# Shaping a minibinder against a DUF2487 protein

The target was a DUF2487 domain-containing protein from Bacillales, possibly just one domain of it. The site combined a nonpolar patch, spread over strand, loop and helix, with charged and polar neighbors.

Target sequence: MNWNSQDMDTYFQQKDYIDTLLVPLLKLETAPEALKGSSSATEFLMHLSSFIETQFRGRMMVLPPFTYTQSTNLQEMSNVLSKDLQLMDFKHIFYLTTDRTWTDVEIEGEIIWLPSIPLESMDKQLRNTVIEDQLRQVLPLFTKKWTE

The starting 77-residue minibinder: MDFDEFIDRLARELGVDDDFFRQLFKVIKDILESDYGYDDYDLFMIFAVFARMSGNPELQDNPKEFFEKFMEFLREQ

A model of the two together, with the target as the first chain:
Amino acid sequence: MNWNSQDMDTYFQQKDYIDTLLVPLLKLETAPEALKGSSSATEFLMHLSSFIETQFRGRMMVLPPFTYTQSTNLQEMSNVLSKDLQLMDFKHIFYLTTDRTWTDVEIEGEIIWLPSIPLESMDKQLRNTVIEDQLRQVLPLFTKKWTE
Amino acid sequence: MDFDEFIDRLARELGVDDDFFRQLFKVIKDILESDYGYDDYDLFMIFAVFARMSGNPELQDNPKEFFEKFMEFLREQ
């Protein structure tokens, strides 16, 4: 389910079953030489998040992307974010990012890093094949944590 | 070496369809010719995704060696 008023009504009715939070972490790079890569990564991250939501709609709430810049202190951001998300009392929190610097950040929950793949350089058939491959890499990470 | 010759040699060596390498080459070349801001690690990770999708065990087991050869050719163009 997504962060909107209709899905929020469903969440309150099914709170005991909706136990997992997916948090997209979106890096906005503003340097002129990085604009193409940043916009490409945003598109990839949002497409992948949407497909993950569809797979786990009955158990997962997907938040709006948390957007930060090249100058953001990730450890400070993660401390604030983690504290505020604890108020929601979700059993499982997953952070999804294409920014590999998150692998060095200490945060409560699971960080899922994937390389940004430039979908705009591909035809529709290749895009679908790439997304399906990425889902095959990611979906077991959720199911493994759920069965621990 | 000519692009078509390189792709044909690589496809024969690995037993992979040459359309696969043409698609990979197109993606990597677009990144290099545009302002993506990607480094060699980013390009290698993209190459590794294509290697996994190829279904070729030799390419999947030795992606770095083939990536280095692929990038060497690309940079000589």
């Amino acid at each position: 389910m997504n962060w909107n008023s209709q899905d929020m009504d469903t969440y309150f009715q099914q709170k005991d079953y909706i136990d997992t939070l997916l948090v997209p972490l979106l890096k906005l790079e503003t340097a002129p030489e990085a604009l193409k890569g940043s916009s490409s990564a945003t598109e990839f991250l949002m497409h992948l998040s949407s497909f993950i939501e569809t797979q786990f709609r009955g158990r997962m709430m997907v938040l709006p992307p948390f957007t930060y810049t090249q100058s953001t202190n990730l450890q400070e951001m993660s401390n604030v974010l983690s504290k505020d998300l604890q108020l929601m009392d979700f059993k499982h929190i997953f952070y999804l990012t294409t920014d590999r610097t998150w692998t060095d950040v200490e945060i409560e929950g699971e960080i899922i890093w994937l390389p940004s793949i430039p979908l705009e350089s591909m035809d529709k058939q290749l895009r679908n094949t790439v997304i399906e491959d990425q889902l095959r890499q990611v979906l077991p990470l959720f199911t493994k944590k759920w069965t621990e | 070496m000519d692009f078509d010759e390189f792709i044909d040699r690589l496809a024969r060596e690995l037993g992979v369809d040459d359309d696969f390498f043409r698609q990979l080459f197109k993606v990597i070349k677009d990144i290099l010719e545009s302002d993506y801001g990607y480094d060699d690690y980013d390009l290698f990770m993209i190459f590794a995704v294509f290697a996994r999708m190829s279904g070729n065990p030799e390419l999947q087991d030795n992606p770095k060696e083939f990536f280095e050869k692929f990038m060497e050719f690309l940079r000589e163009q």

All structures and binding effects here came from computation, not measurement. The binder met the site with its helices 2 and 3 and the loop between them. Each design changed binder residues in the reference, the best design so far, and was compared with it.

## The helices over the target's Met122 and Leu126

Design 1 combined p.Ser34Asn, p.Met53Val and p.Glu58Lys. Only Met53 had steady contacts, with target Thr129, Val130 and Asp133. The predicted hold on the target was about unchanged, and the starting design stayed the reference. Asn34 reached target Lys36, Val53 gave up Val130, and Lys58 stayed clear, so small gains and losses may have cancelled.

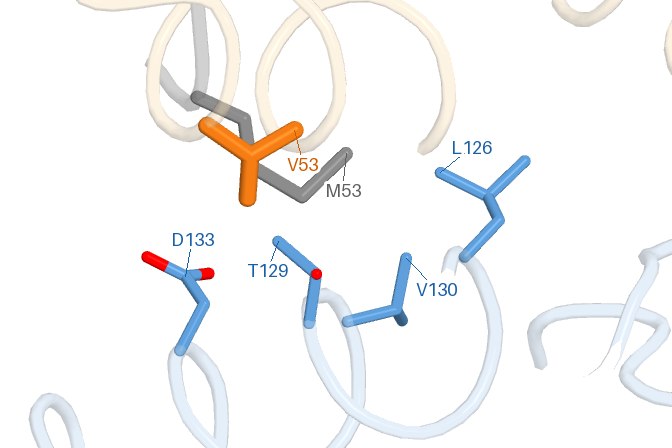
p.Met53Val beside target Thr129, Val130 and Asp133, with the old side chain gray, the new one orange and target residues blue. Each close-up shows one of several predicted models, with close polar atoms joined by dashes; only those that persist from model to model count as bonds in the text.

Design 2 made p.Gln23Leu, p.Val27Thr and p.Asp39Trp. In helix 2, Gln23 had rested on target Leu126 and Val27 on Pro118 and Met122; loop residue Asp39 had formed a salt bridge with target Arg100. These changes made for a far worse predicted binder. Leu23 only grazed the target, Thr27 traded Pro118 for Leu126, and Trp39 found no steady partner. Losing the charge pair and burying a polar threonine could both have hurt.

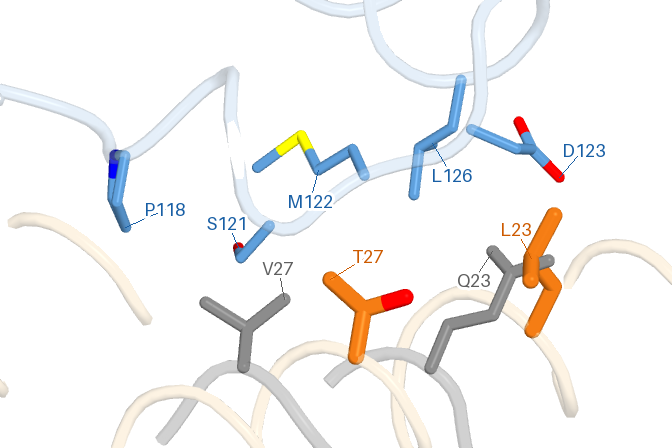
p.Val27Thr and p.Gln23Leu near target Pro118, Met122 and Leu126.

## Around the target's Arg100 and Asp133

Design 3 carried p.Lys26Ser, p.Asp39Ser and p.Asp42Ala. Lys26 had brushed target Ser121, while both aspartates had paired with target Arg100. Predicted affinity fell sharply. No reliable pose emerged, plausibly because the arginine had lost its acidic partners.

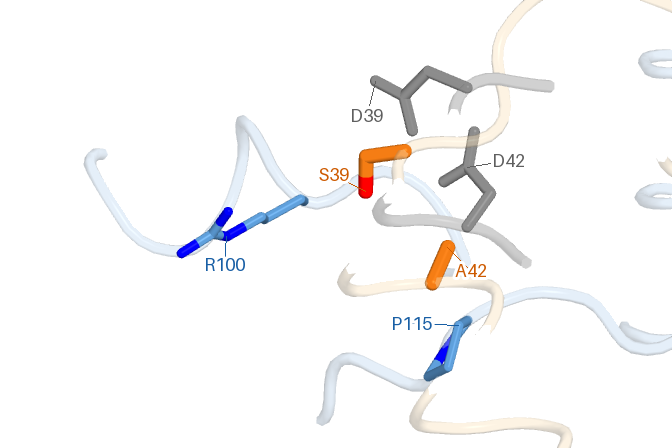
p.Asp42Ala and p.Asp39Ser with target Arg100 and Pro115.

Design 4 tried p.Gln23Met, p.Tyr41Ala and p.Arg52Glu. Gln23 had met target Leu126 and Tyr41 target Arg100; Arg52 had bridged to target Asp133 and leaned on Gln137. The modelled hold was far weaker. The binder could not be placed confidently, and glutamate facing an aspartate was one likely cause.

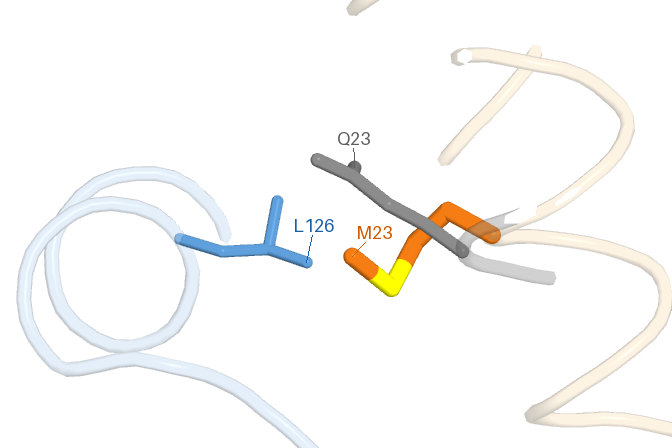
p.Gln23Met beside target Leu126.

Design 5 joined p.Val27Gly and p.Phe50Trp to p.Arg52Glu, again replacing the partner of target Asp133. Val27 had covered target Pro118 and Met122, and Phe50 Met122 and Leu126. The result was a much poorer predicted binder. Its pose was uncertain. Besides the charge reversal, glycine may have loosened helix 2 and tryptophan crowded the patch.

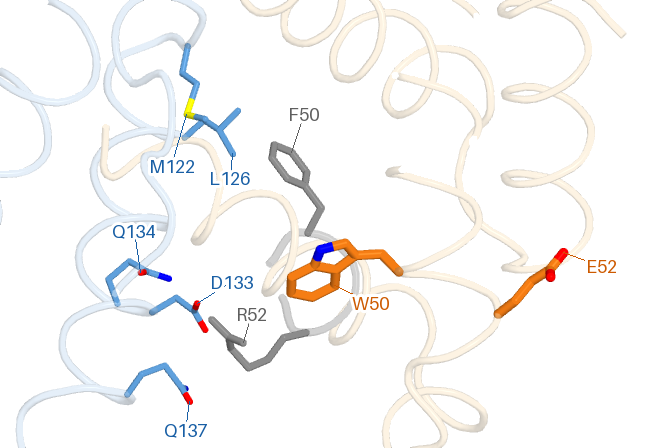
p.Phe50Trp and p.Arg52Glu near target Met122, Leu126 and Asp133, with the variant laid onto the reference pose.

## Helix 3 and the loop before it

Design 6 changed helix 3 with p.Met45Leu, p.Ile46Ser and p.Met53Leu. Met45 had lain against target Trp113 and Pro115, Ile46 against Pro118, and Met53 against Thr129, Val130 and Asp133. A large loss of predicted affinity followed. Leu45 kept its partners and Leu53 lost Val130, but Ser46 hardly reached the target, and binder Tyr38 lost its hydrogen bond to target Ser116. Replacing greasy isoleucine with small, polar serine seemed the likeliest cause.

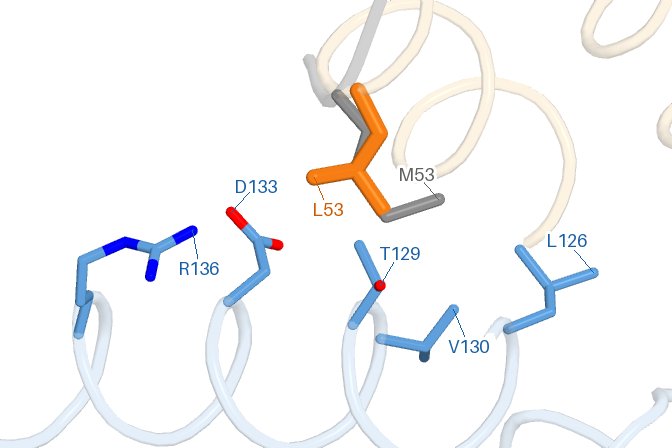
p.Met53Leu beside target Thr129, Val130 and Asp133.

Design 7 introduced p.Gln23Phe, p.Gly37Arg and p.Tyr38His. Gln23 had touched target Leu126, Gly37 had skimmed target Glu33, and Tyr38 had contacted target Gly37 and hydrogen-bonded to Ser116. The computed hold was much weaker. No dependable pose was found; the loop may have needed glycine's flexibility or tyrosine's reach.

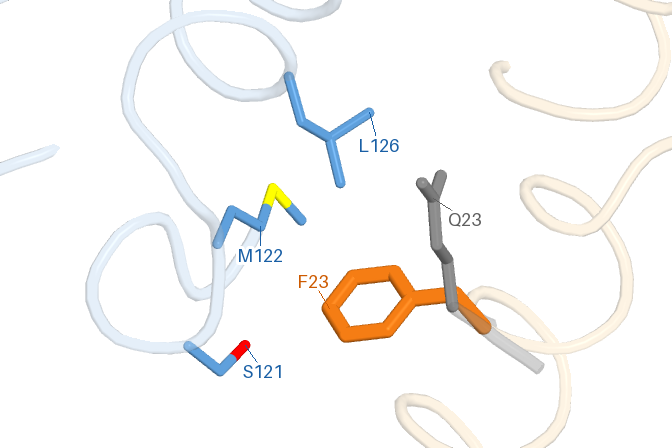
p.Gln23Phe near target Ser121, Met122 and Leu126.

Design 8 used p.Asp39Ile, p.Asp42Lys and p.Met53Leu, replacing the acids at target Arg100 and the methionine by target Val130. This made for a far worse binder in the prediction. The binding mode was unresolved. As in design 3, both acids were gone, and lysine probably repelled the arginine too.

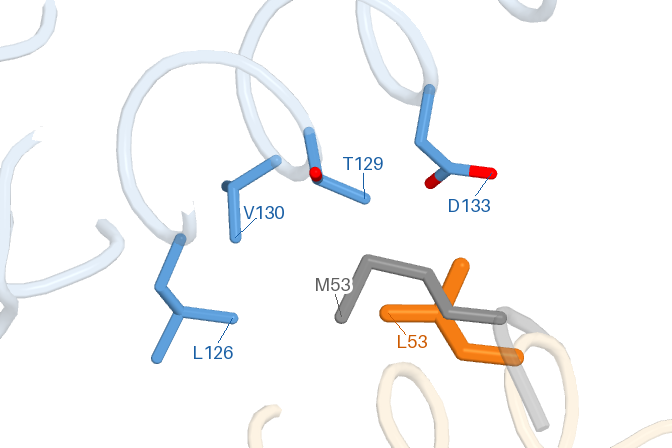
p.Met53Leu near target Thr129, Val130 and Asp133, with the variant laid onto the reference pose.

Design 9 brought p.Gly37Asn, p.Tyr41Glu and p.Val49Trp. Gly37 had grazed target Glu33, Tyr41 had rested on target Arg100, and Val49 on target Ile117. Expected affinity dropped steeply. With no trustworthy pose, the cause stayed open, though tryptophan may have been too bulky for valine's space.

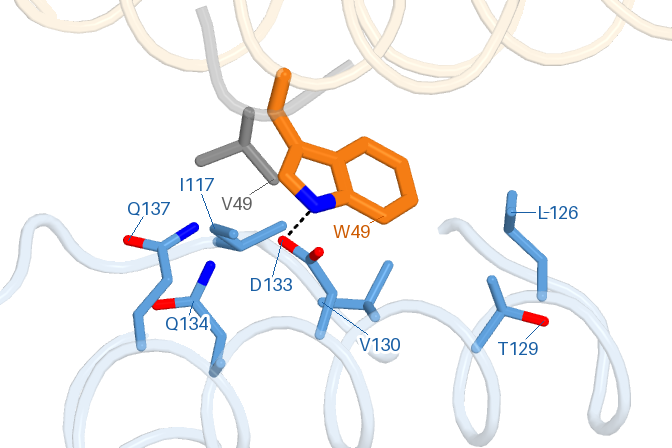
p.Val49Trp among target Ile117, Val130 and Gln134.

## The target's Ser121 and Asp133

Design 10 made p.Lys26Arg, p.Asp30Ala and p.Met53Val. Lys26 had brushed target Ser121, Asp30 had hydrogen-bonded to it, and Met53 had met target Thr129, Val130 and Asp133. The predicted hold was stronger, and this became the reference.

Arg26 hydrogen-bonded to the backbone of Ser121, Ala30 settled against target Pro118, and Val53 kept Thr129 and Asp133. Binder Phe20 reached target Leu126 and Gln23 bonded to the backbone of target Asp123, although binder Tyr36 lost contacts. Since Val53 had also appeared in the neutral design 1, a better-seated helix 2 was the likelier explanation.

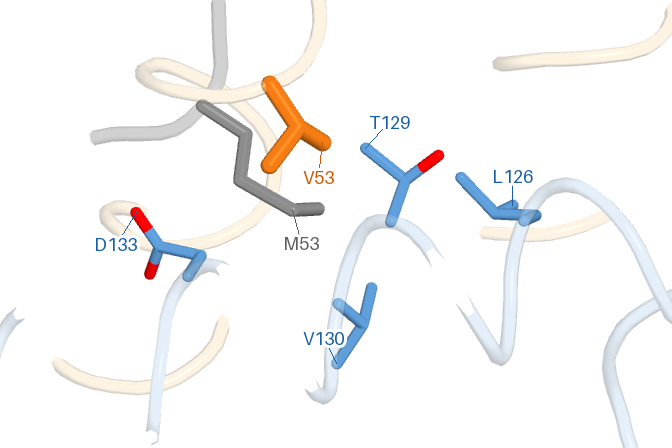
p.Met53Val beside target Thr129, Val130 and Asp133.

Design 11 applied p.Arg26Met, p.Tyr36Ala and p.Arg52Lys. Arg26 had bonded to target Ser121, Tyr36 now only skimmed target Gly37, and Arg52 had engaged target Asp133 and Gln137. The changes made for a much worse predicted binder. Met26 lost the hydrogen bond, Ala36 had no steady contact, and Lys52 kept the salt bridge but not Gln137. Keeping that charge was apparently not enough to offset the losses.

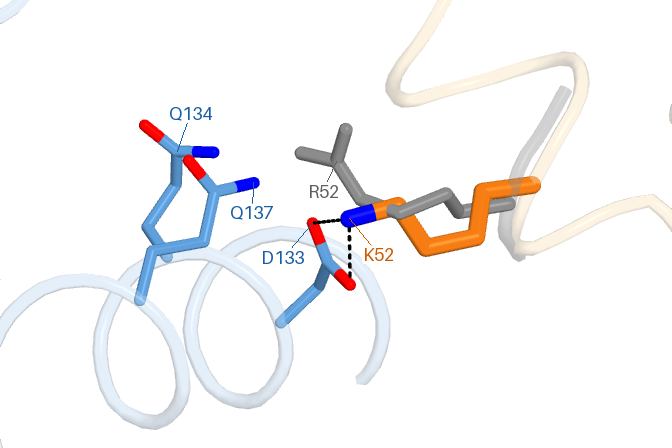
p.Arg52Lys with target Asp133, Gln134 and Gln137.

Design 12 combined p.Arg26Met, p.Ile46Lys and p.Arg52Phe. The arginines had held target Ser121 and Asp133, and Ile46 now lay on target Pro115 and Ile117. The loss in modelled affinity was large. No convincing pose remained, perhaps because a charge entered the nonpolar patch as both arginines left.

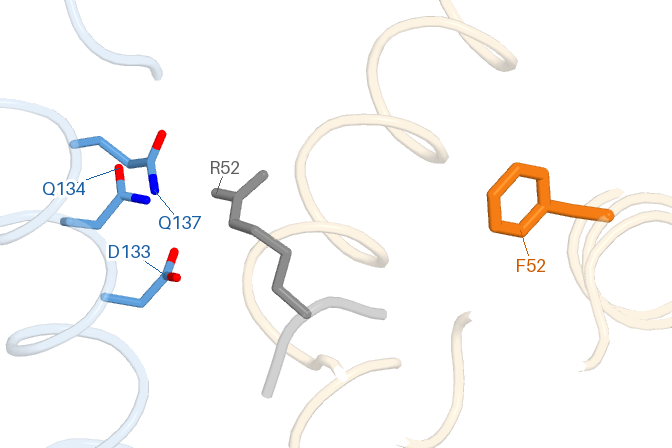
p.Arg52Phe near target Asp133 and Gln137, with the variant laid onto the reference pose.

Design 13 tried p.Asp35His, p.Phe50Tyr and p.Arg52His. Asp35 had sat near the like-charged target Glu33, Phe50 on target Met122, and Arg52 against target Asp133 and Gln137. The predicted hold was far weaker. Placement was uncertain; short, mostly neutral histidine probably replaced arginine poorly, and tyrosine's hydroxyl may not have suited the patch.

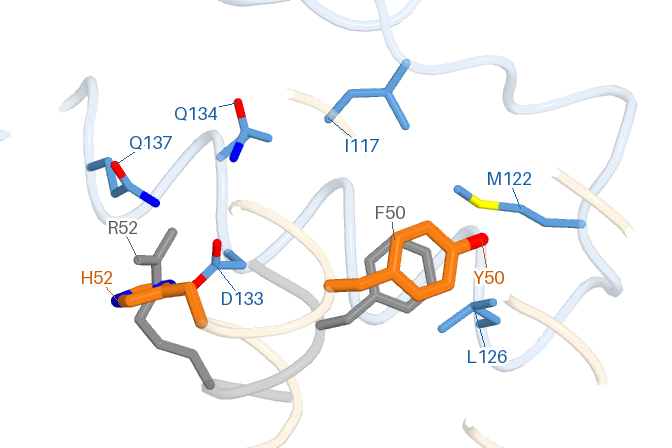
p.Arg52His and p.Phe50Tyr near target Met122, Asp133 and Gln137.

## The connecting loop and its flanking helices

Design 14 carried p.Ser34Asn, p.Asp35Asn and p.Val49Thr. Ser34 had grazed target Gly37, Asp35 had faced target Glu33, and Val49 had touched target Ile117 and Val130. Together they made for a better predicted binder, which became the reference.

Asn34 rested on target Lys36, and Asn35 hydrogen-bonded to the backbone of Glu33. Thr49 kept Ile117 and added a hydrogen bond to target Gln134, while binder Tyr41 reached target Trp113. Relieving repulsion and adding a hydroxyl without extra bulk may both have helped, though neither was tested alone.

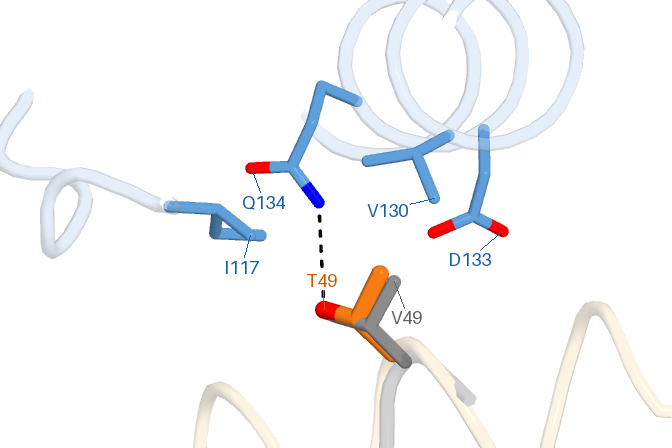
p.Val49Thr among target Ile117, Val130 and Gln134.

Design 15 made p.Arg26Leu, p.Tyr36Gln and p.Phe50Gln. Arg26 had bonded to target Ser121, Tyr36 had touched target Gly37 and bonded to Ser40, and Phe50 had covered target Met122. Predicted affinity fell a long way. The pose was unreliable, plausibly because the aromatic surfaces and arginine's hydrogen bond went together.

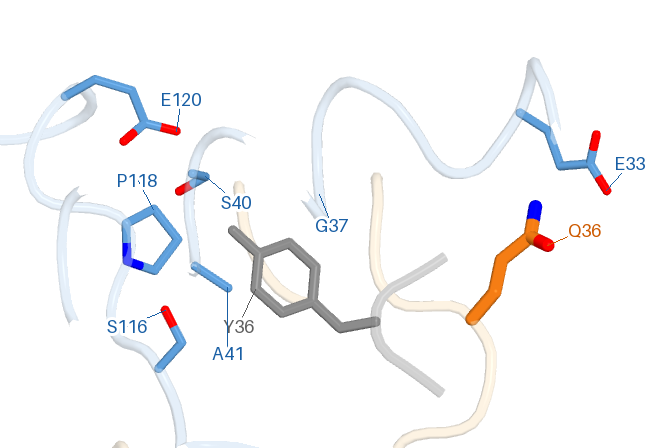
p.Tyr36Gln near target Gly37 and Ser40, with the variant laid onto the reference pose.

Design 16 introduced p.Val27Phe, p.Tyr36Thr and p.Arg52Met. Val27 had met target Pro118 and Met122, Tyr36 Gly37 and Ser40, and Arg52 Asp133 and Gln137. The computed hold was much weaker. No clear pose emerged. Phenylalanine may have overfilled its space, threonine fallen short, and methionine left Asp133 unpaired.

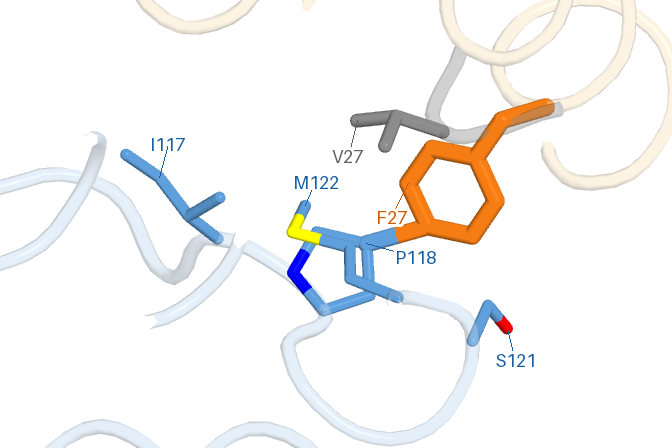
p.Val27Phe beside target Pro118 and Met122.

Design 17 used p.Arg26Leu, p.Asn34Asp and p.Phe50Ile, whose original residues had contacted target Ser121, Lys36 and Met122, respectively. These made for a far worse predicted binder. Asp34 and Ile50 kept their partners, but Leu26 had none. Binder Met45 also lost target Trp113, and Thr49 its bond to target Gln134, suggesting that the fit had loosened along both helices.

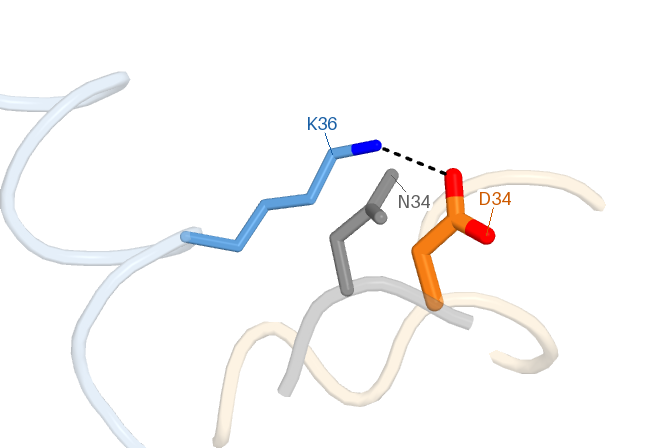
p.Asn34Asp beside target Lys36, with the old binder laid onto the new pose.

## The whole interface

Design 14 was the best overall, with a confidently modelled interface and far better predicted binding than the start. It carried p.Lys26Arg, p.Asp30Ala, p.Ser34Asn, p.Asp35Asn, p.Val49Thr and p.Met53Val.

Its sequence: MDFDEFIDRLARELGVDDDFFRQLFRVIKAILENNYGYDDYDLFMIFATFARVSGNPELQDNPKEFFEKFMEFLREQ

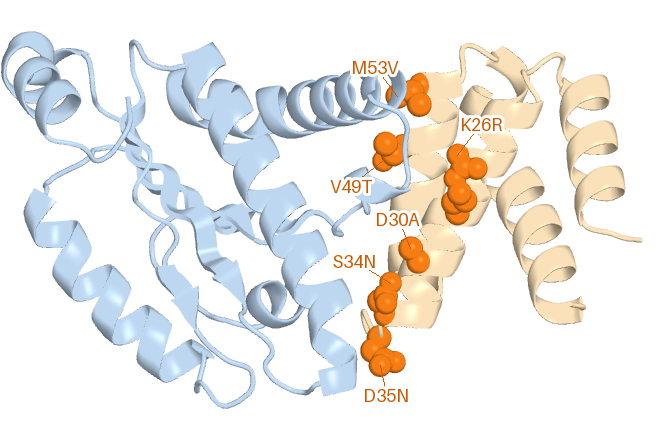
The final complex, with the target pale blue, the binder pale orange and side chains differing from the start as orange spheres.

Changes always came in groups, so single-position preferences remain inferences. The predictions favored a close-fitting nonpolar center: binder Val27, Ile31, Met45, Ile46 and Phe50 over target Trp113, Pro115, Ile117, Pro118 and Met122. Around it, they favored acids at binder positions 39 and 42 for target Arg100, arginine at 52 for target Asp133, and arginine at 26 for the backbone of target Ser121. Binder tyrosines 36, 38 and 41 supplied broad contact, while neutral Asn35 and compact Thr49 offered hydrogen bonds to target Glu33 and Gln134.

The predictions argued against removing or reversing the paired charges, putting polar side chains at binder positions 27, 46 or 50, and forcing large rings into 27 or 49.